The target is the bacterial arsenate reductase ArsC: MPGAPRVLFVCVENSCRSQLAEAFAIIHGDSMIEAKSAGSQPAGAINPKAAESMRELGYDLRSHRSKPLSSVLDTDYDIVVSMGCGDDLAAIRTEEVVTWDIPDPKQMNIDDFREVRDLIESQVKSLIAELSRGEEIED

The starting binder is a nanobody (VHH): QVQLQESGGGLVQPGGSLRLSCAASGDISRFYTMGWYRQSPGKQRELVATITSDGFTNHVYSVKGRFTISRENAKNAWYLQMNSLKPEDTGVYYCHAARYFSGESWGQGTQVTVSS

The site combines a helix of ArsC, which presents D118, L119, S122, Q123, S126, L127 and E130, with neighbouring strands carrying I79, E96, V98 and W100, and a loop carrying D101 and P103. The nanobody's CDR2 lies along the helix, while Y100 and F101 of its CDR3 reach the largely hydrophobic patch between helix and strands. Residues are numbered sequentially along each chain, not by an antibody scheme.

All structures and effects here are model predictions, untested by experiment. Each round makes one or more swaps in the parent, the best design so far.

What does F56I do in CDR2? It is predicted to improve binding. The phenylalanine lies across ArsC's D118, L119 and S122, and the smaller isoleucine keeps only the last two. Elsewhere, the binder's N58 reaches target L119 and its Y100 gains a hydrogen bond to S126, while its Y32 lets go of V98 and Q123. The benefit may come from this resettling more than from the isoleucine's own contacts. F56I enters the parent.

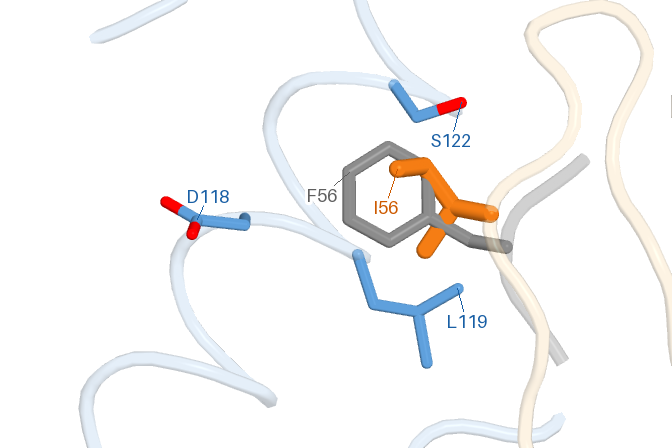
F56I beside target D118, L119 and S122, with the old side chain gray, the new one orange and target residues blue. Throughout, dashed lines are the polar contacts of just the one model drawn; the description keeps to bonds found in a majority of the models.

How does D54Q, in the same loop, fare? This swap is predicted to impair binding. The aspartate only grazes ArsC's S122 and K125, whereas glutamine hydrogen-bonds to the first and rests against the second, so the local contacts do not explain the loss. Removing a negative charge near the lysine may be the cost. The parent keeps D54.

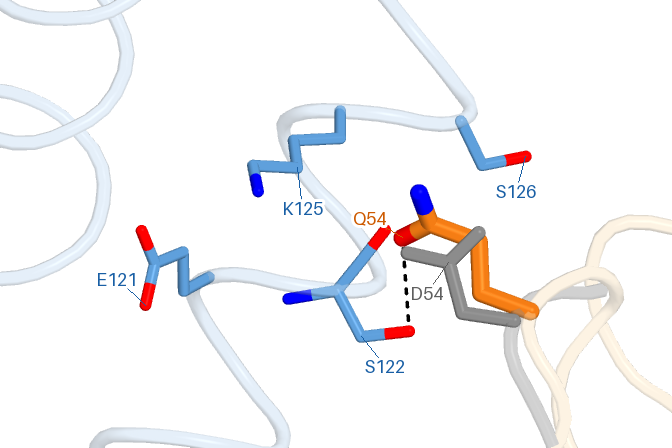
D54Q with target E121, S122, K125 and S126.

What happens with Y32F/I56V/F101L/S102T? The set is predicted to impair binding severely and is dropped. The binder's F32 and V56 keep their predecessors' contacts, and position 102 has little to lose. Leucine at 101, however, retains the backbone hydrogen bond to ArsC's E96 but no longer covers I79 and L131, and the binder's Y100 parts from S126. Poorer filling of the hydrophobic patch is a plausible cause, though no swap is isolated.

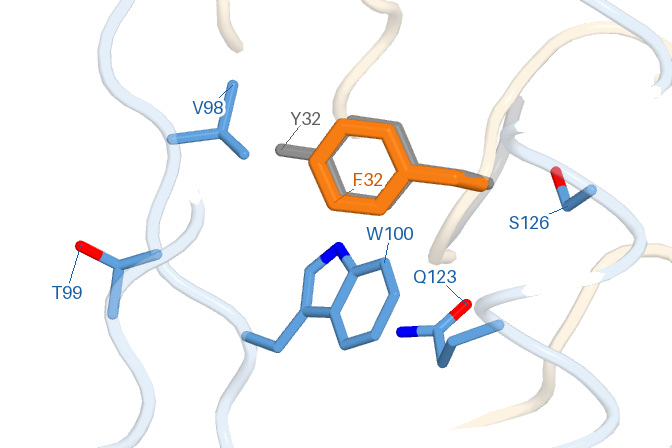
Y32F with target V98, T99, W100, Q123 and S126.

And N58F/Y100F/S102Y? Together they are predicted to improve binding. In CDR2, F58 keeps the asparagine's contacts with ArsC's P103 and L119 and extends to E115 and V116, a mostly nonpolar surface that suits a ring. In CDR3, F100 gives up the tyrosine's hydrogen bonds but stays among target I79, W100, S126, L127 and E130, and the binder's Y32 now bonds to that tryptophan. Y102 reaches the target's tail, hydrogen-bonding to the backbone of E138. The credit cannot be divided, and all three swaps are carried forward.

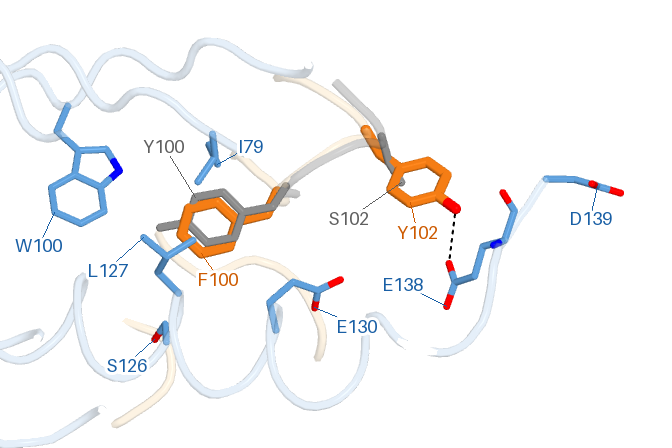
Y100F and S102Y with target I79, W100, S126, L127, E130, E138 and D139.

Where does T33E/S53A/F58Y lead? It is predicted to impair binding, so the parent stands. Alanine at 53 lacks the hydroxyl that bonds to ArsC's S126, and the bond from the binder's Y32 to target W100 also goes. E33, like the threonine, only brushes target Q123, but it brings negative charge to an already acidic surface. Y58 preserves the phenylalanine's contacts, making the other two swaps likelier causes.

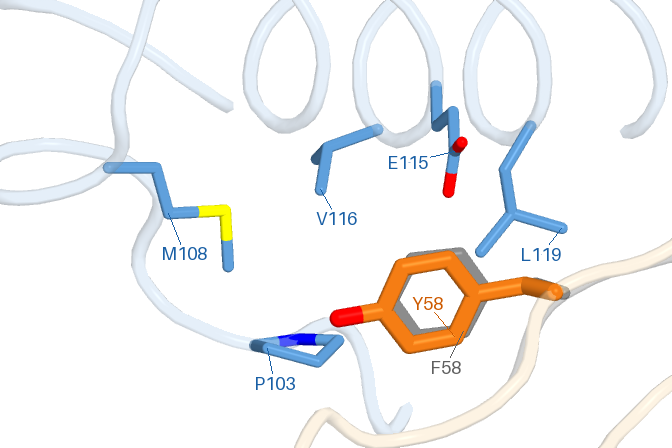
F58Y with target P103, M108, E115, V116 and L119.

What is the effect of R30F/S53T/F101M? The trio is predicted to impair binding sharply and is set aside. In CDR1, R30 lies against ArsC's R133 despite their like charges, and phenylalanine finds no lasting partner. T53 keeps the hydrogen bond to target S126. M101 still touches target E96 but loses E130 and L131, suggesting that a flexible chain replaces the flat ring poorly.

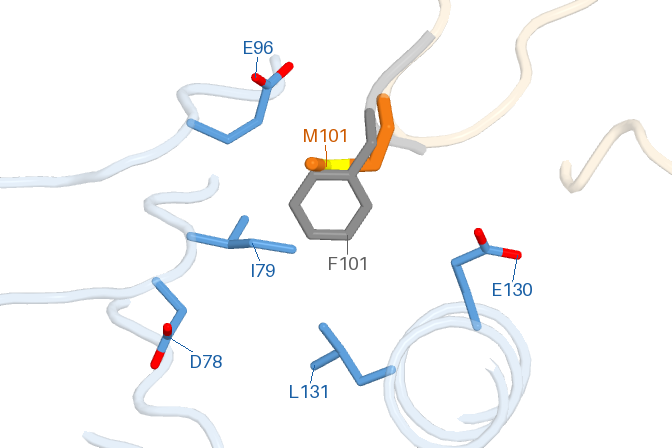
F101M with target D78, I79, E96, E130 and L131.

How about R30L/F58Y/F101Y/Y102D? Again the swaps are predicted to impair binding greatly, and none is kept. The binder's L30 and D102 both lose touch with ArsC, and the aspartate may be repelled by the acidic tail. Y101 trades target E130 and L131 for I79, so keeping a ring does not guarantee the same seat. Y58 holds the same contacts as phenylalanine.

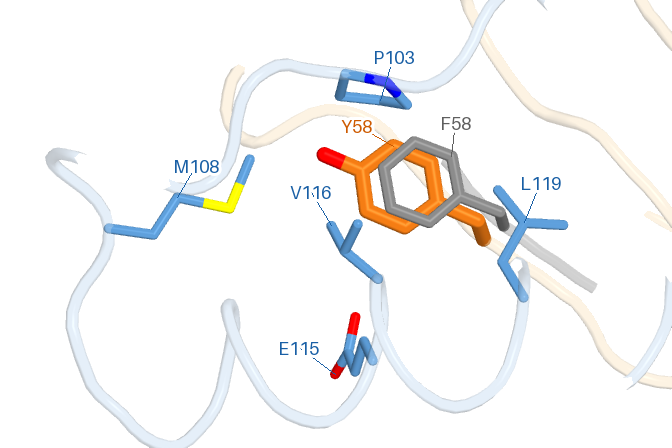
F58Y with target P103, M108, E115, V116 and L119.

What comes of R30Y/I56T/F101L? This combination is predicted to impair binding heavily, leaving the parent unchanged. Y30 leaves ArsC's R133 and only skims E130, while T56 touches S122 as isoleucine does. L101 loses target E130 and L131. Lost contact between binder position 101 and L131 recurs with every replacement, which points to the phenylalanine's importance, although other swaps always accompany it.

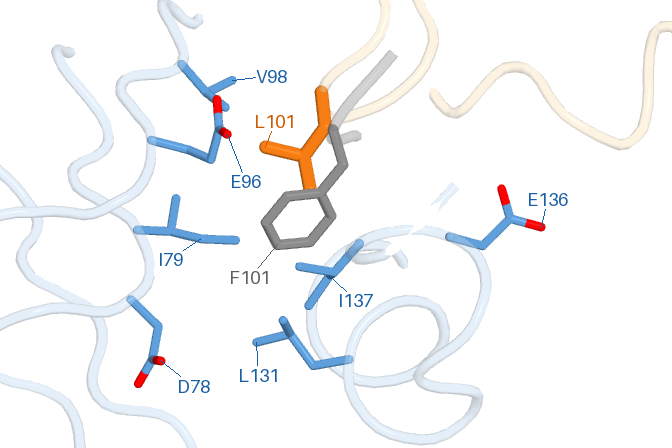
F101L with target D78, I79, E96, V98, L131, E136 and I137.

What follows from T50W/D54L/F58Y/F100H? It is predicted to impair binding by a wide margin and is discarded. W50 adds ArsC's I102 to the threonine's contact with L119, but neighbouring Y58 loses target E115 and V116, perhaps through crowding. L54 cannot make the hydrogen bond that the parent's aspartate now forms with target S122. H100 bonds to target S126 and the backbone of L127 yet leaves I79, and a polar ring may be costly to bury there.

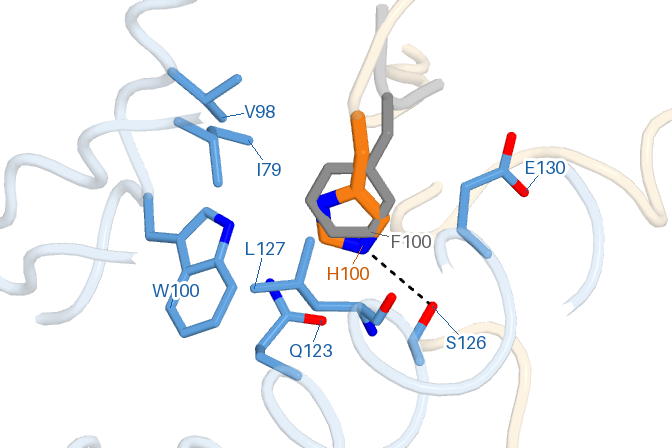
F100H with target I79, V98, W100, Q123, S126, L127 and E130.

How does the binder respond to Y32S/T52S/I56E/Y102I? The swaps are predicted to impair binding drastically, and the parent remains. The variant cannot be placed reliably on ArsC, so its contacts are unknown. It gives up the tyrosines that bond to target W100 and E138, trims the threonine at S122, and puts a glutamate on the loop facing acidic D118. Any of these could contribute.

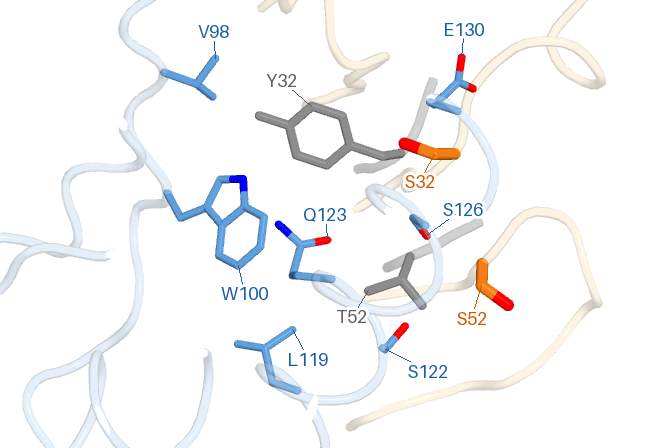
Y32S and T52S with target V98, W100, L119, S122, Q123, S126 and E130.

What does I56F/F58Y/Y102R bring? It is predicted to leave binding about the same, and it is not adopted. F56 again spans ArsC's D118, L119 and S122, where the parent's isoleucine touches only S122, and Y58 matches the phenylalanine. R102 gives up the tyrosine's bond to target E138 and makes only glancing contact. Gains and losses may cancel, but tyrosine at 58 appears tolerable in this company.

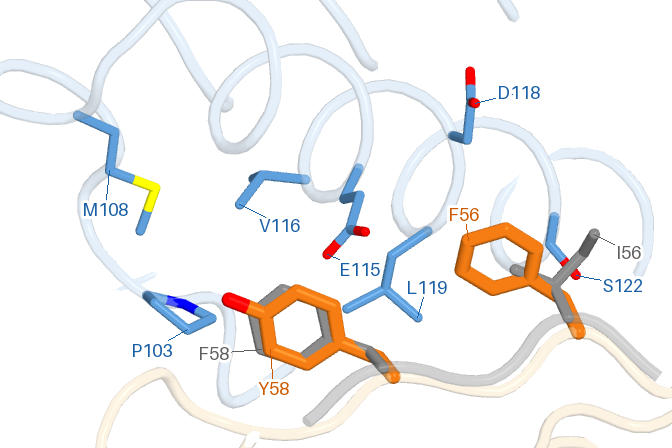
F58Y and I56F with target P103, M108, E115, V116, D118, L119 and S122.

What about T33Q/D54L/R99K? These swaps are predicted to impair binding strongly and go no further. Q33 gains a hydrogen bond to ArsC's Q123, but L54 exchanges the bond to S122 for simple contact with S122 and K125. In CDR3, lysine keeps the charge of R99 but not its salt bridge to target E138, perhaps because it is shorter and offers fewer bonding directions. The bond from the binder's Y32 to target W100 also disappears.

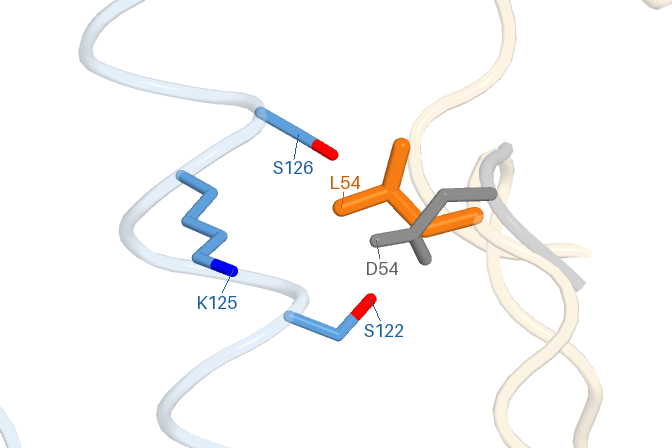
D54L with target S122, K125 and S126.

How does T33R/A98M/Y102R/G103P turn out? It is predicted to improve binding. Where threonine only brushes ArsC's Q123, R33 hydrogen-bonds to both Q123 and the backbone of D101. R102 replaces the tyrosine's hold on target E138 with a salt bridge to D139, and both arginines suit this acidic surface. M98 lightly touches the target strand from V98 to W100, which alanine does not reach. The binder's P103 makes no stable contact but may stiffen CDR3. No swap can be credited alone, and all four join the parent.

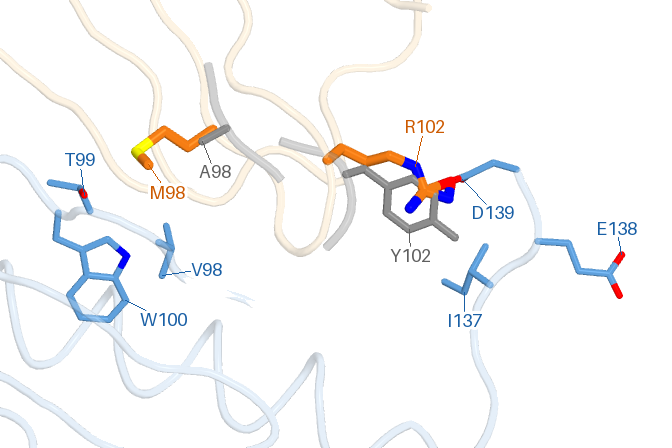
Y102R and A98M with target V98, T99, W100, I137, E138 and D139.

What does R30K do on its own? Binding is predicted to stay essentially unchanged. In this parent the arginine rests against ArsC's I137, and lysine does likewise while adding a hydrogen bond to the backbone of E138. Either long, basic side chain seems to serve beside the acidic tail, and R30 stays.

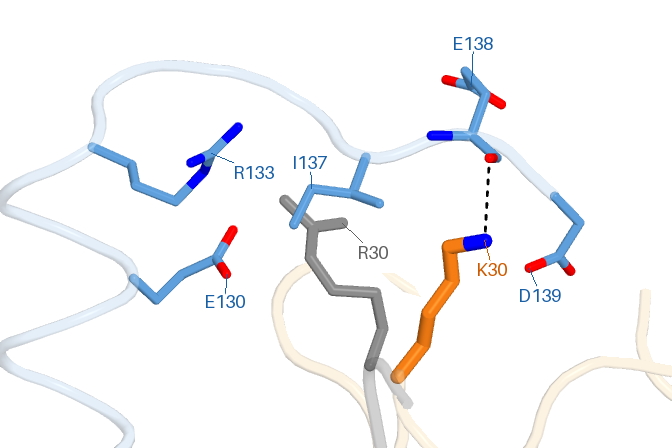
R30K with target E130, R133, I137, E138 and D139.

What results from R33K/F58V/F100M/E104H? The set is predicted to impair binding profoundly and is rejected. No dependable binding arrangement emerges, so only the parent's contacts offer clues. The swaps remove the arginine bonded to ArsC's D101 and Q123, the ring over V116 and L119, and the ring between W100 and L127. Those losses seem weightier than replacing the binder's E104, which just grazes target T99.

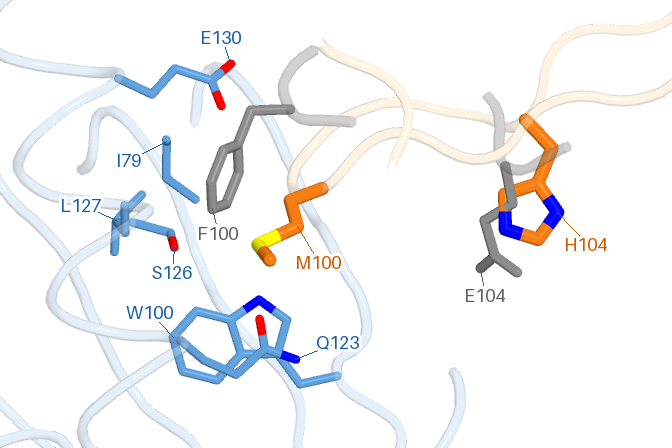
F100M and E104H with target I79, W100, Q123, S126, L127 and E130.

How does R30Q/S53R/F58W compare? It is predicted to impair binding, and the parent is retained. Q30 loses ArsC's I137. R53 gives up the serine's bond to target S126 and approaches R133, so added positive charge meets its like here. W58 keeps target P103 and L119 but loses E115 and V116, showing that a bigger ring need not cover more. The binder's F101 also slips off target L131.

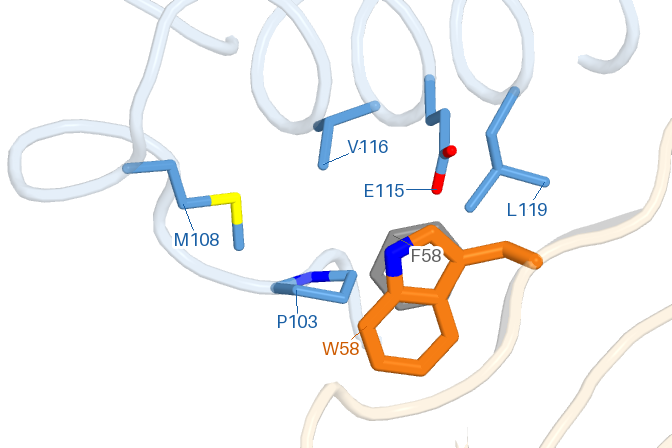
F58W with target P103, M108, E115, V116 and L119.

What does T52N change? It is predicted to make little difference to binding, so T52 stays. Asparagine keeps the hydrogen bond to ArsC's S122 without the threonine's snug contact. The binder's T50 and I56 lose target L119 and D118 respectively, while its F100 gains I79. Preserving the hydrogen bond may be what matters at this position.

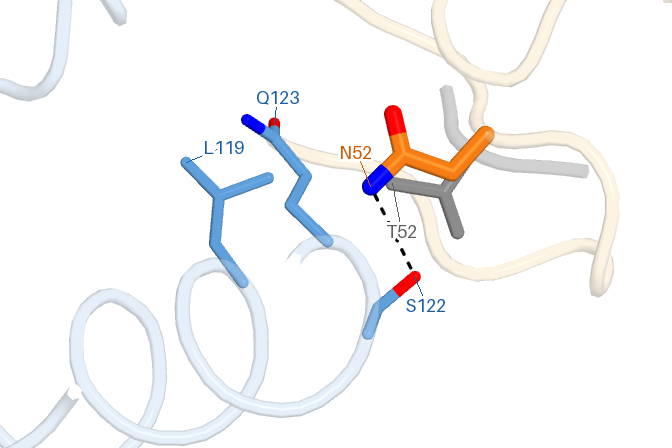
T52N with target L119, S122 and Q123.

And what of T52S/D54Y/I56Y/M98V? These swaps are predicted to impair binding severely and are left behind. The variant's position on ArsC is too uncertain to read contacts from. In the parent, T52 and D54 both bond to target S122, with I56 alongside, so two added tyrosines might crowd this stretch of helix. The binder's M98 has only light contacts to lose.

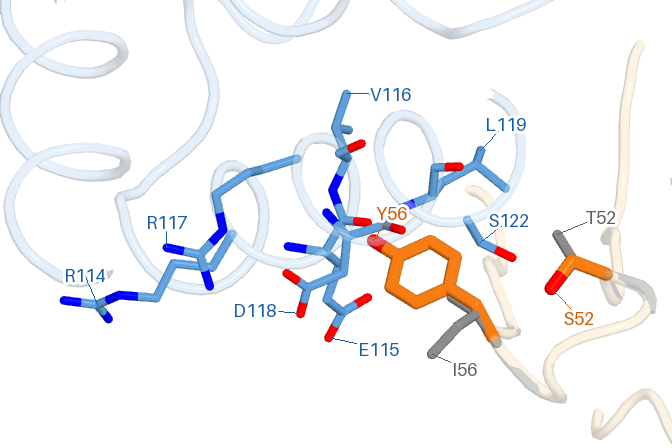
I56Y and T52S, overlaid on the parent's pose, with target R114, E115, V116, R117, D118, L119 and S122.

The best design overall carries T33R/F56I/N58F/A98M/Y100F/S102R/G103P relative to the start. It is predicted to bind far better, with a confidently modelled interface.

Its sequence is: QVQLQESGGGLVQPGGSLRLSCAASGDISRFYRMGWYRQSPGKQRELVATITSDGITFHVYSVKGRFTISRENAKNAWYLQMNSLKPEDTGVYYCHAMRFFRPESWGQGTQVTVSS

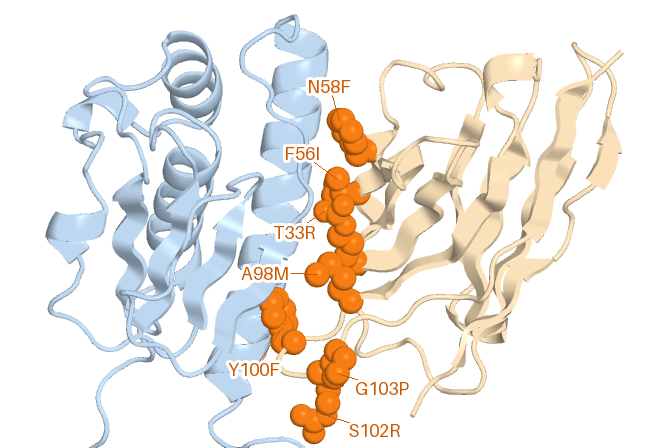
The final complex, with ArsC pale blue, the nanobody pale orange and side chains that differ from the start as orange spheres.

For this target, the predictions favor a binder with phenylalanines at three positions: 58 over ArsC's P103, V116 and L119, 100 between its W100 and L127, and 101 against its L131. Around these rings they favor compact polar side chains at binder positions 52, 53 and 54, bonding to the helix's S122 and S126, with isoleucine at 56. The binder's Y32, R33 and Y37 supply hydrogen bonds to target W100, Q123 and D101. At the rim, basic residues suit the acidic surface: the binder's R99 and R102 pair with target D139, its K64 pairs with D112 and E115, and position 30 accepts arginine or lysine.

The predictions disfavor replacing the binder's F101, putting nonaromatic side chains at 58 or 100, losing the aspartate at 54 or the hydroxyl at 53, and adding acidic residues or bulky tryptophans. Most of these lessons come from combined swaps, so they apply more firmly to the pattern than to any single position.